Designing an antibody Fv against a DapH/DapD/GlmU-related protein

The target is a DapH/DapD/GlmU-related protein from Erysipelotrichales, possibly a single domain of it.

Target sequence: MDFLKRAQGLEFAYPIVIEDDVWLGANVIVMPGITIGKGAVIGAGSIVTKNIPPYVVAYGNPCQVQKKLIEDKA

The binder is an antibody Fv with a heavy chain (HC) and a light chain (LC), each numbered sequentially.

Starting design: VH: EVQLVESGGGLVKPGGSLKLSCAASGFTFSDYPMSWVRQSPEKRLEWVATIQQVFAETYYPDSVKGRFTISRDNAKNTLYLQMSSLRSDDTAIYYCTRGRITNRQFAYWGQGTILTVSS VL: DIVVTQSPKFMSTSAGDRVSITCKARQDISDKLNWYQQKPGQSPKLLIYRASNRNTGVPDRFTGSGSGTDFTLTISSVQSEDVADYFCQQYYNDLLTFGAGTKLELK

Backbone model:
């Protein structure tokens, strides 16, 4: 697989978006074009190949949602 | 209600060891990252350890790395701090803290337990 | 480590005054800054998270502002119960650091 051709695709707008309050564990890899939603916790060593919804725990290869989180509110 | 109760502080000589505990209640302990923060006699706050809820991944500043070990027992709702090679500048109040769900912030604090390292 | 510097170190003011405490980071930390209050004899209490969001139960007179390198905690009308130490804390990376604190007193 030619990673340089995929990197050159930046001209075609393959942005990675990491929203507020995301916690990425060590050695997480995020594919081009992925959004990781607000407040997500991504386990160490995960390979994120699809968008991650907000306020979840997700991990694995491929990274999958494991649990929903509920933020403390007044 | 969220409650955090630290214990295990005391007087130790330089080079000594001590293990702190924090009993947690009022929330699902396994869902949250937990941390220790200390406050010196001069009232300076210093973060000393964090343990994440996912895979128990741990984080330390250089000042304590290699000497302190944070751990958790999710079955007992208990956070620990094992301290070794203690120095006089480790003298502080040690607080157990829990963040808001995912932020690296210290939203809930216990009352603290006092460690004194002195000859 | 990302150093954050608070000023002033001490502040003496009158009830009802508007006061501001600043926290300056040595590098751009986006909005990754929290503010804490510690009243005499008590544990610290989270006031403001992510630069400008009041934590639960924090009175409206406390306002956080700023981004990048310059952050401000403002108390619009100081009350007697606001006598405390105030600390900022950054979390831009995995190495969390606090400011040295600001002591607020009433004259």
């Amino acid at each position: 697989m030619d990673f340089l051709k995929r990197a050159q695709g930046l001209e075609f707008a393959y942005p990675i978006v990491i929203e507020d309050d995301v916690w990425l564990g060590a050695n997480v890899i995020v594919m081009p074009g992925i959004t990781i939603g607000k407040g997500a916790v991504i386990g160490a060593g995960s390979i994120v190949t699809k968008n991650i919804p907000p306020y979840v725990v997700a991990y694995g290869n491929p990274c999958q949602v494991q649990k929903k989180l509920i933020e403390d509110k007044a | 209600e969220v409650q955090l109760v630290e214990s295990g502080g005391g007087l130790v000589k330089p080079g000594g060891s001590l293990k702190l505990s924090c009993a947690a209640s009022g929330f699902t302990f396994s869902d949250y990252p937990m941390s220790w923060v200390r406050q010196s006699p001069e009232k300076r706050l210093e973060w000393v350890a964090t343990i994440q809820q996912v895979f128990a991944e741990t984080y330390y500043p250089d000042s304590v790395k290699g000497r302190f070990t944070i751990s958790r027992d999710n079955a007992k709702n208990t956070l620990y701090l094992q301290m070794s090679s203690l120095r006089s500048d480790d003298t502080a109040i040690y607080y157990c803290t829990r963040g808001r769900i995912t932020n690296r912030q210290f939203a809930y604090w216990g009352q603290g337990t006092i460690l004194t390292v002195s000859s | 480590d990302i150093v954050v510097t608070q000023s002033p170190k001490f502040m003496s003011t009158s009830a009802g005054d508007r006061v501001s405490i600043t926290c300056k980071a040595r590098q751009d930390i986006s909005d990754k800054l929290n503010w804490y209050q510690q009243k005499p004899g008590q544990s610290p209490k989270l006031l403001i998270y992510r630069a400008s969001n009041r934590n639960t139960g924090v009175p409206d007179r406390f306002t956080g502002s700023g981004s990048g390198t310059d952050f401000t905690l403002t108390i619009s009308s100081v009350q007697s119960e606001d006598v405390a130490d105030y600390f900022c804390q950054q979390y831009y990376n995995d190495l969390l650091t606090f400011g040295a604190g600001t002591k607020l007193e009433l004259k």

The site is mostly loops, including Asp20, Asp21, Trp23 to Ala26, Val41, Gly43, Tyr55, Ile70 and Asp72, with Val57, Tyr59, Lys67 and Leu69 on strands. Binder residues always carry HC or LC, and unmarked residues are the target's. All structures and effects come from comparing computed models, and none is measured. Each step alters the reference, meaning the best design so far.

The first step is HC I101N, in CDR-H3, where the isoleucine rests against Tyr55 and Glu71. Does predicted binding improve? No, it is on a par, and the reference stays. The asparagine keeps only Tyr55, while the hydrogen bond from HC Tyr32 to Asp72 and the salt bridge from LC Arg50 to Asp21 disappear. These contacts seem dispensable here.

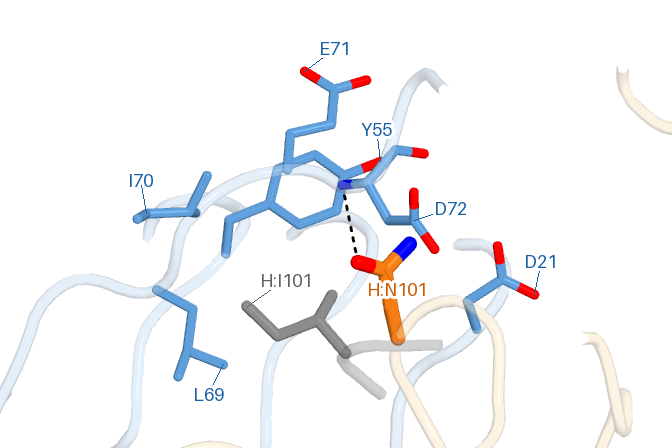
HC I101N near Tyr55 and Glu71, with the old side chain gray, the new one orange and target residues blue. Throughout, dashed lines are the polar contacts of just the one model drawn; the description keeps to bonds found in a majority of the models.

HC V54M and HC F55L change two CDR-H2 residues that lie against Gly43 and Tyr59. Do they sacrifice predicted strength? Yes, and both are dropped. The model cannot place the binder reliably. Glycine leaves a flat surface, which may suit a compact valine and an aromatic ring better than flexible aliphatic chains.

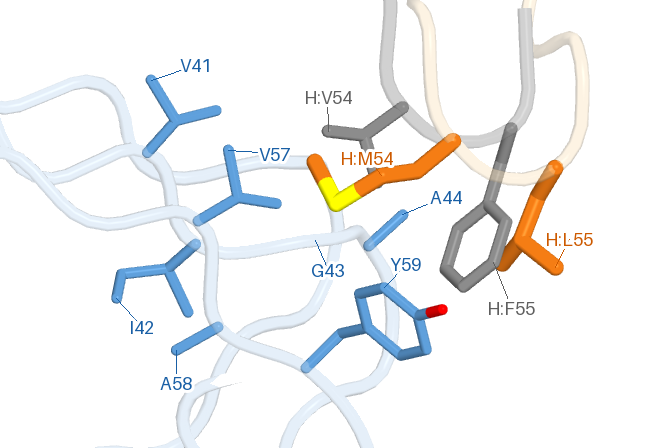
HC V54M and HC F55L beside Gly43, Val57 and Tyr59.

Next come HC R104Y, LC D31N and LC D94N. HC Arg104 leans on Trp23, LC Asp31 sits near the like-charged Asp20, and LC Asp94 has no lasting contact. How does this variant fare? It is predicted to fare better and becomes the reference.

HC Tyr104 stays against Trp23, LC Asn31 only grazes Asp20, and LC Asn94 meets Trp23 and hydrogen-bonds to the Leu24 backbone. HC Arg100 takes over the Asp72 salt bridge from HC Arg98, and HC Ile101 shifts toward Asp21 and Asp72. Aromatic contact and less repulsion from an acidic patch could both help, but their shares cannot be separated.

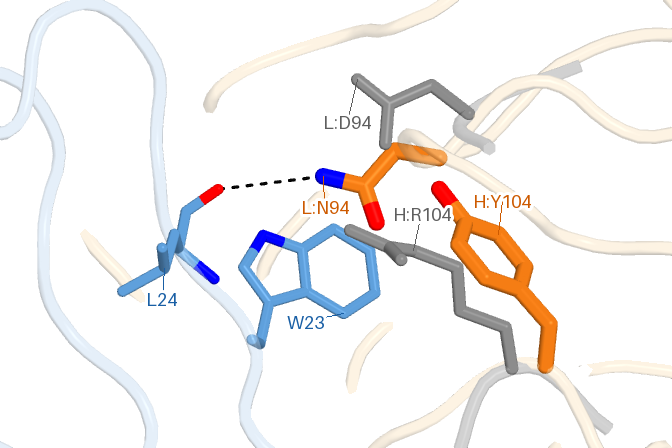
HC R104Y and LC D94N with Trp23 and Leu24.

HC V54Q, HC Y59N and LC N94V replace the valine over Gly43 and Tyr59, a tyrosine that touches and hydrogen-bonds to Trp23, and the asparagine bridging Trp23 and Leu24. How does predicted binding shift, if at all? It shifts sharply downward, and the reference stands. No dependable binding position emerges. Disturbing a nonpolar contact and the surroundings of Trp23 together is probably too much.

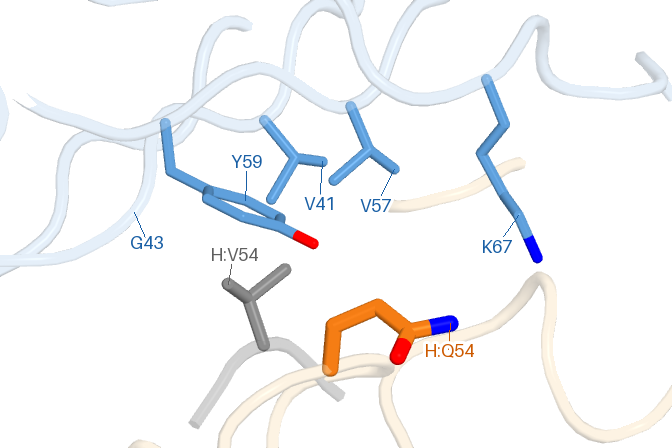
HC V54Q near Gly43, Val57 and Tyr59.

HC I101N returns, now with the isoleucine against Asp21 and Asp72. Does it favor binding or disfavor it? Neither, the model suggests, so the isoleucine remains. The asparagine just brushes Asp21, Tyr55 and Asp72. HC Pro33 loses Trp23, HC Arg100 its salt bridge and LC Asn94 its hydrogen bond. The contacts do not explain why this costs so little.

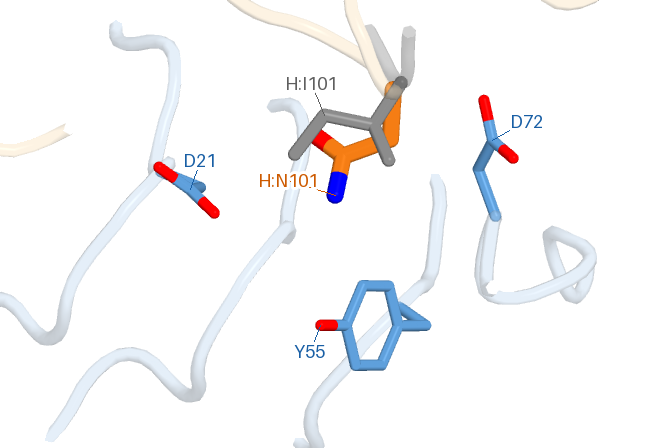
HC I101N among Asp21, Tyr55 and Asp72.

LC N31R and LC R50G change an asparagine at the fringe of Asp20 and a CDR-L2 arginine that forms salt bridges with Asp20 and Asp21, despite nearby Lys38. Does predicted binding improve on the reference? No, it declines, and neither is kept. Neither new residue holds on to the target. The likely cost is the lost charge pairing, which an arginine in CDR-L1 does not replace.

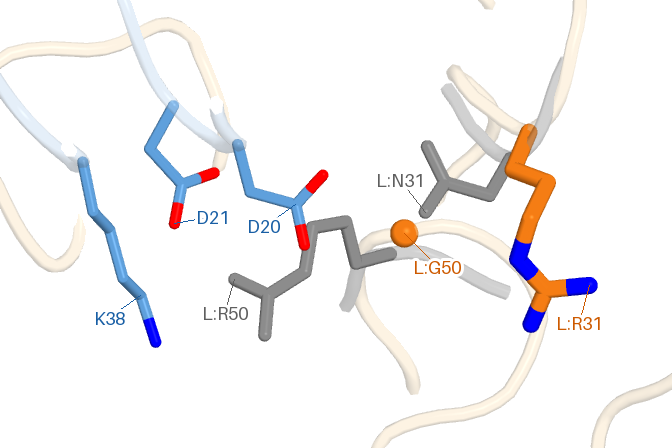
LC R50G and LC N31R with Asp20, Asp21 and Lys38.

HC T102Y changes a CDR-H3 threonine that touches Val41. Does it sacrifice strength? No, predicted strength improves, and this becomes the reference. The tyrosine keeps Val41, reaches Leu69 and hydrogen-bonds to the Ile70 backbone. As the only change, it earns the credit, probably because its ring covers nonpolar surface while its hydroxyl finds a polar partner.

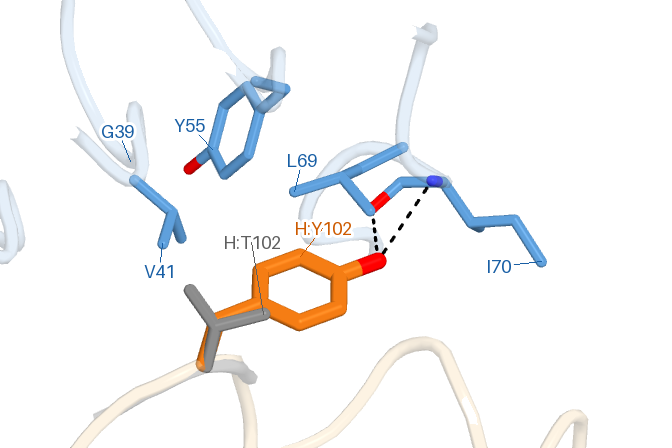
HC T102Y beside Val41, Leu69 and Ile70.

HC Q52P and HC Y104G replace two residues that both press against Trp23. How does the variant compare with the reference? It fares far worse in the prediction and is discarded. The binder's placement becomes uncertain. Glycine removes the ring entirely and proline may distort CDR-H2, so either could undo the pocket around the tryptophan.

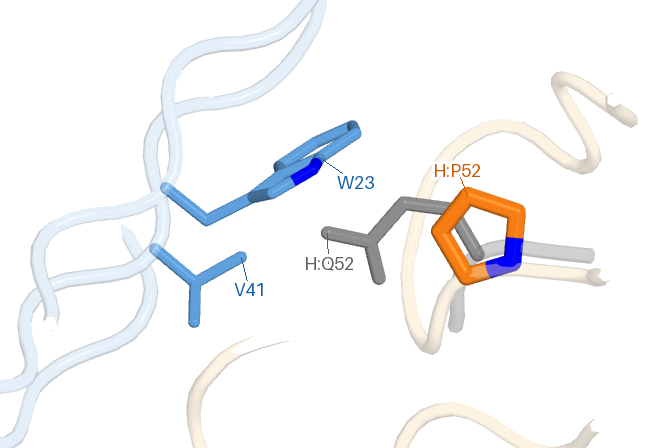
HC Q52P near Trp23 and Val41.

In HC E57Q with HC N103S, the glutamate starts out hydrogen-bonded to the Ala26 backbone and the asparagine to Asp21. Which way does predicted binding move, if either? It moves downward, so both are set aside. The glutamine skims Gly25, Ala26 and Ala44, the serine skims Trp23, and LC Asn94 loses its bond to Leu24. A carboxylate accepts a backbone hydrogen bond more strongly than an amide does, which may be part of the reason.

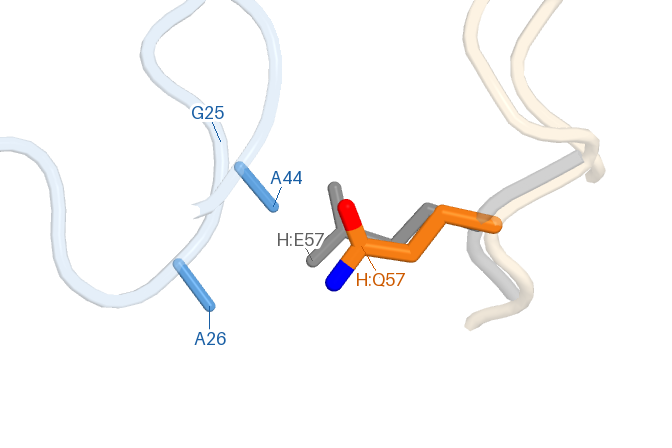
HC E57Q beside Gly25, Ala26 and Ala44.

HC Y104V, LC R50V and LC N94Y alter the tyrosine on Trp23, the arginine paired with Asp20 and Asp21, and the asparagine at Trp23 and Leu24. Do they favor binding or disfavor it? They strongly disfavor it in the model, and the reference holds.

HC Val104 and LC Tyr94 still touch Trp23, and the latter bonds to the Val22 backbone, but LC Val50 hardly reaches the aspartates. The missing salt bridges and the smaller surface against Trp23 plausibly outweigh the new bond.

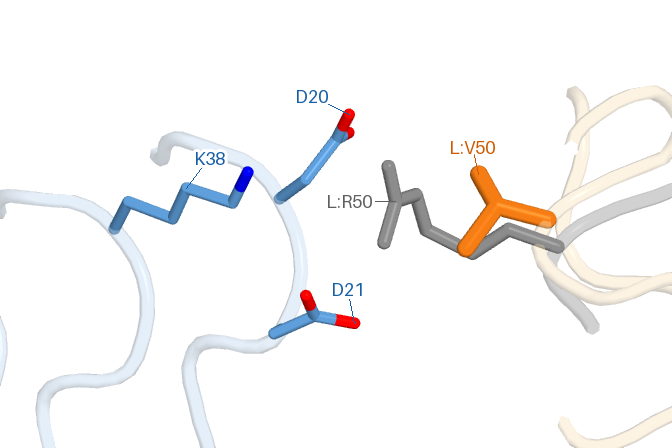
LC R50V with Asp20, Asp21 and Lys38.

HC A56E and HC N103T change a CDR-H2 alanine with no regular target contact and the asparagine bonded to Asp21. Is predicted binding improved? Yes, and both enter the reference. The glutamate also stays clear of the target, the threonine rests against Asp21 without the hydrogen bond, and HC Val54 gains Val57. That bond is evidently not essential. A subtle improvement in fit is possible, but the contacts do not single out either change.

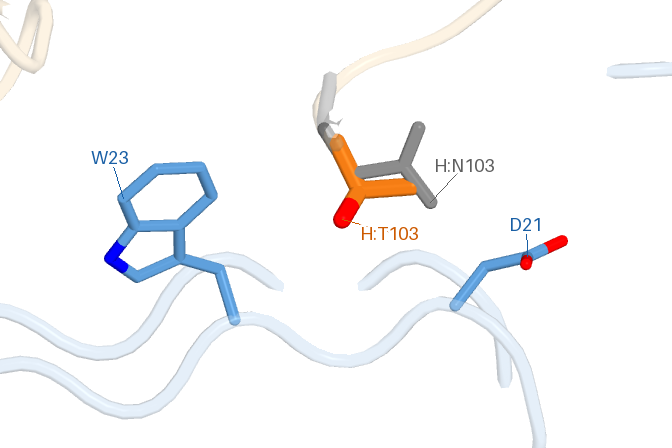
HC N103T near Asp21 and Trp23.

HC P33L changes the CDR-H1 proline that sits against Trp23. Is predicted strength sacrificed? Yes, heavily, and the proline stays. The leucine scarcely meets Trp23. HC Phe55 loses Gly43, and HC Glu57 and HC Tyr59 lose their hydrogen bonds. New bonds to Trp23 from HC Tyr104 and LC Asn94, and a salt bridge from HC Arg98 to Asp72, do not compensate. The bulkier residue seems to unseat neighboring CDR-H2.

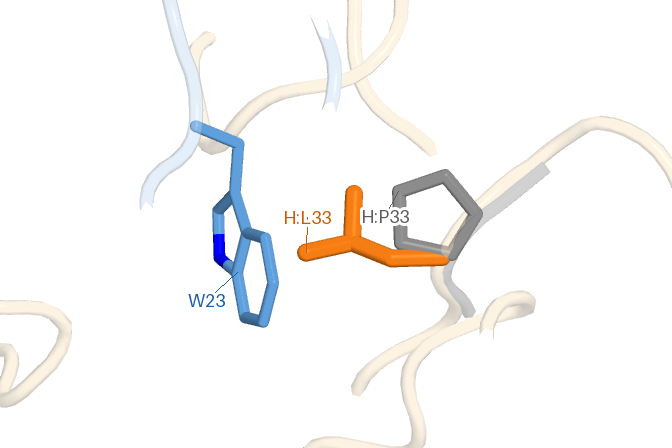
HC P33L beside Trp23.

HC P33L is next combined with LC Y49F and LC R50N. Besides the proline on Trp23, this changes a framework tyrosine that grazes Ala74 and the arginine paired with both aspartates. How does it fare? It is predicted to fare worse and is not adopted.

HC Leu33 and LC Phe49 make no consistent contact, and LC Asn50 offers a hydrogen bond to Asp21 in place of the salt bridges. CDR-H2 again loses Gly43 and Ala26, and also Val57, consistent with the leucine disturbing it. Why the drop is smaller than with HC P33L alone is unclear.

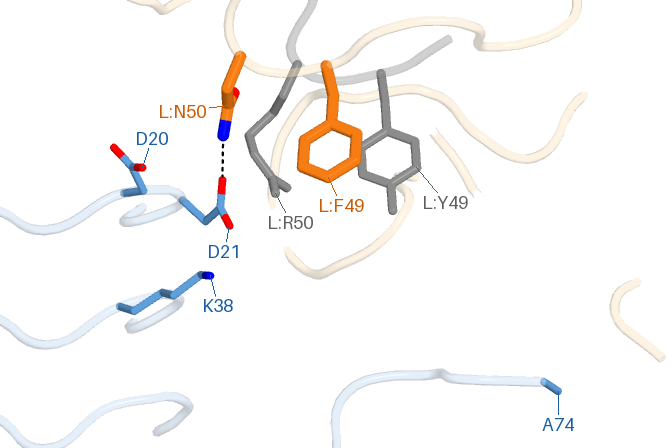
LC R50N and LC Y49F with Asp20, Asp21, Lys38 and Ala74.

HC T58Q changes a CDR-H2 threonine that does not engage the target. Does predicted binding shift? It stays about level, and the threonine is retained. The glutamine finds no partner either, so this polar swap appears to lie outside the interface.

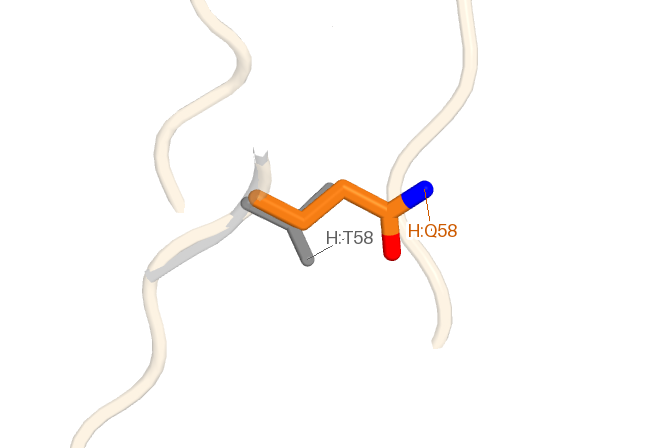
HC T58Q, with no target residue close enough to draw.

HC Y59N and HC Y102N replace one tyrosine bonded to Trp23 and another spanning Val41, Tyr55, Leu69 and the Ile70 backbone. Is binding favored or disfavored? The prediction is that it is disfavored, so both tyrosines stay. HC Asn59 is out of contact, and HC Pro33 also loses Trp23. HC Asn102 keeps Val41 and bonds to the Gly39 backbone, but gives up the rest. Small amides probably cannot cover what the rings do.

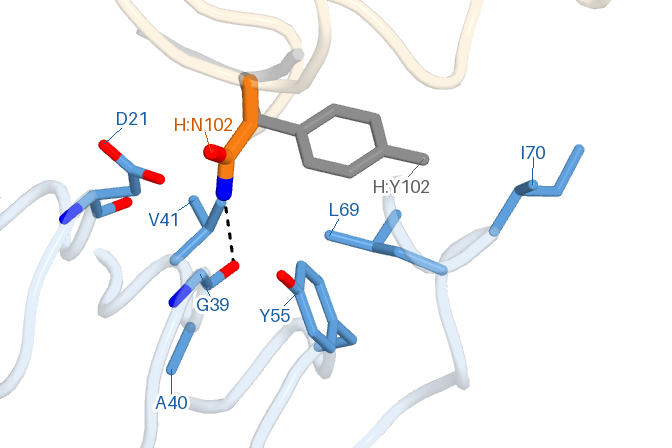
HC Y102N among Gly39, Val41, Tyr55, Leu69 and Ile70.

HC T58I and HC Y104R change the uninvolved threonine and the tyrosine against Trp23. Does predicted binding improve? No, it declines steeply, and neither is carried forward. The isoleucine makes no contact, the arginine still touches Trp23, and HC Tyr59 loses its hydrogen bond there. Since HC T58Q is neutral, suspicion falls on losing the aromatic ring, although isoleucine could have its own effect on the loop.

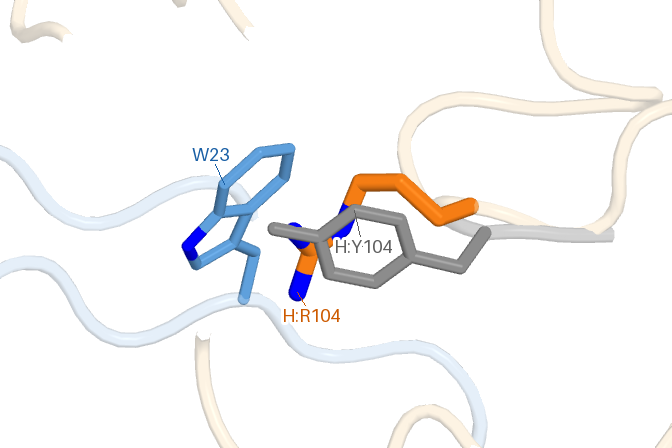
HC Y104R beside Trp23.

The best design overall carries HC A56E, HC T102Y, HC N103T, HC R104Y, LC D31N and LC D94N. Its predicted binding is far better than the start's, and its interface is modelled with confidence.

Final design: VH: EVQLVESGGGLVKPGGSLKLSCAASGFTFSDYPMSWVRQSPEKRLEWVATIQQVFEETYYPDSVKGRFTISRDNAKNTLYLQMSSLRSDDTAIYYCTRGRIYTYQFAYWGQGTILTVSS VL: DIVVTQSPKFMSTSAGDRVSITCKARQDISNKLNWYQQKPGQSPKLLIYRASNRNTGVPDRFTGSGSGTDFTLTISSVQSEDVADYFCQQYYNNLLTFGAGTKLELK

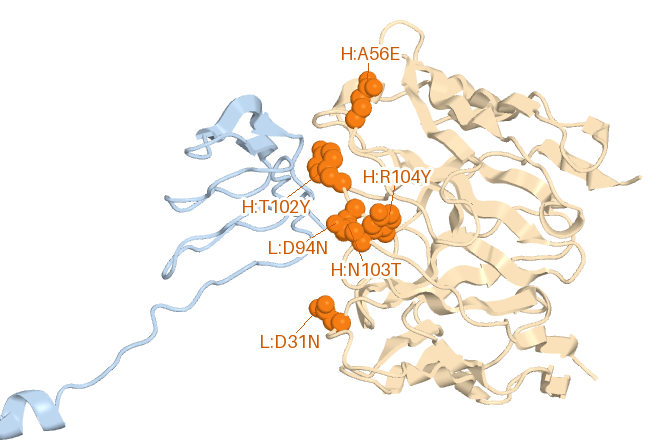
The whole final complex, with the target pale blue, the binder pale orange and side chains that differ from the start as orange spheres.

The predictions favor a binder that encloses Trp23, using compact HC Pro33, aromatic HC Tyr59 and HC Tyr104, and polar HC Gln52 and LC Asn94. They also favor tyrosine at HC 102, covering Val41 and Leu69 while bonding to the Ile70 backbone. Only the proline and HC Tyr102 are supported by single changes, and the other preferences are inferred from combinations.

Around that core, the models favor nonpolar HC Val54 and HC Phe55 over Gly43 and Tyr59, and glutamate at HC 57 for the Ala26 backbone. The acidic Asp20 and Asp21 appear to suit arginine at LC 50, with neutral residues at LC 31 and HC 103. HC 101 tolerates asparagine, and HC 58 glutamine. What to avoid, on these predictions, is leucine at HC 33, giving up the interface's aromatic rings, and removing the positive charge that faces the aspartates.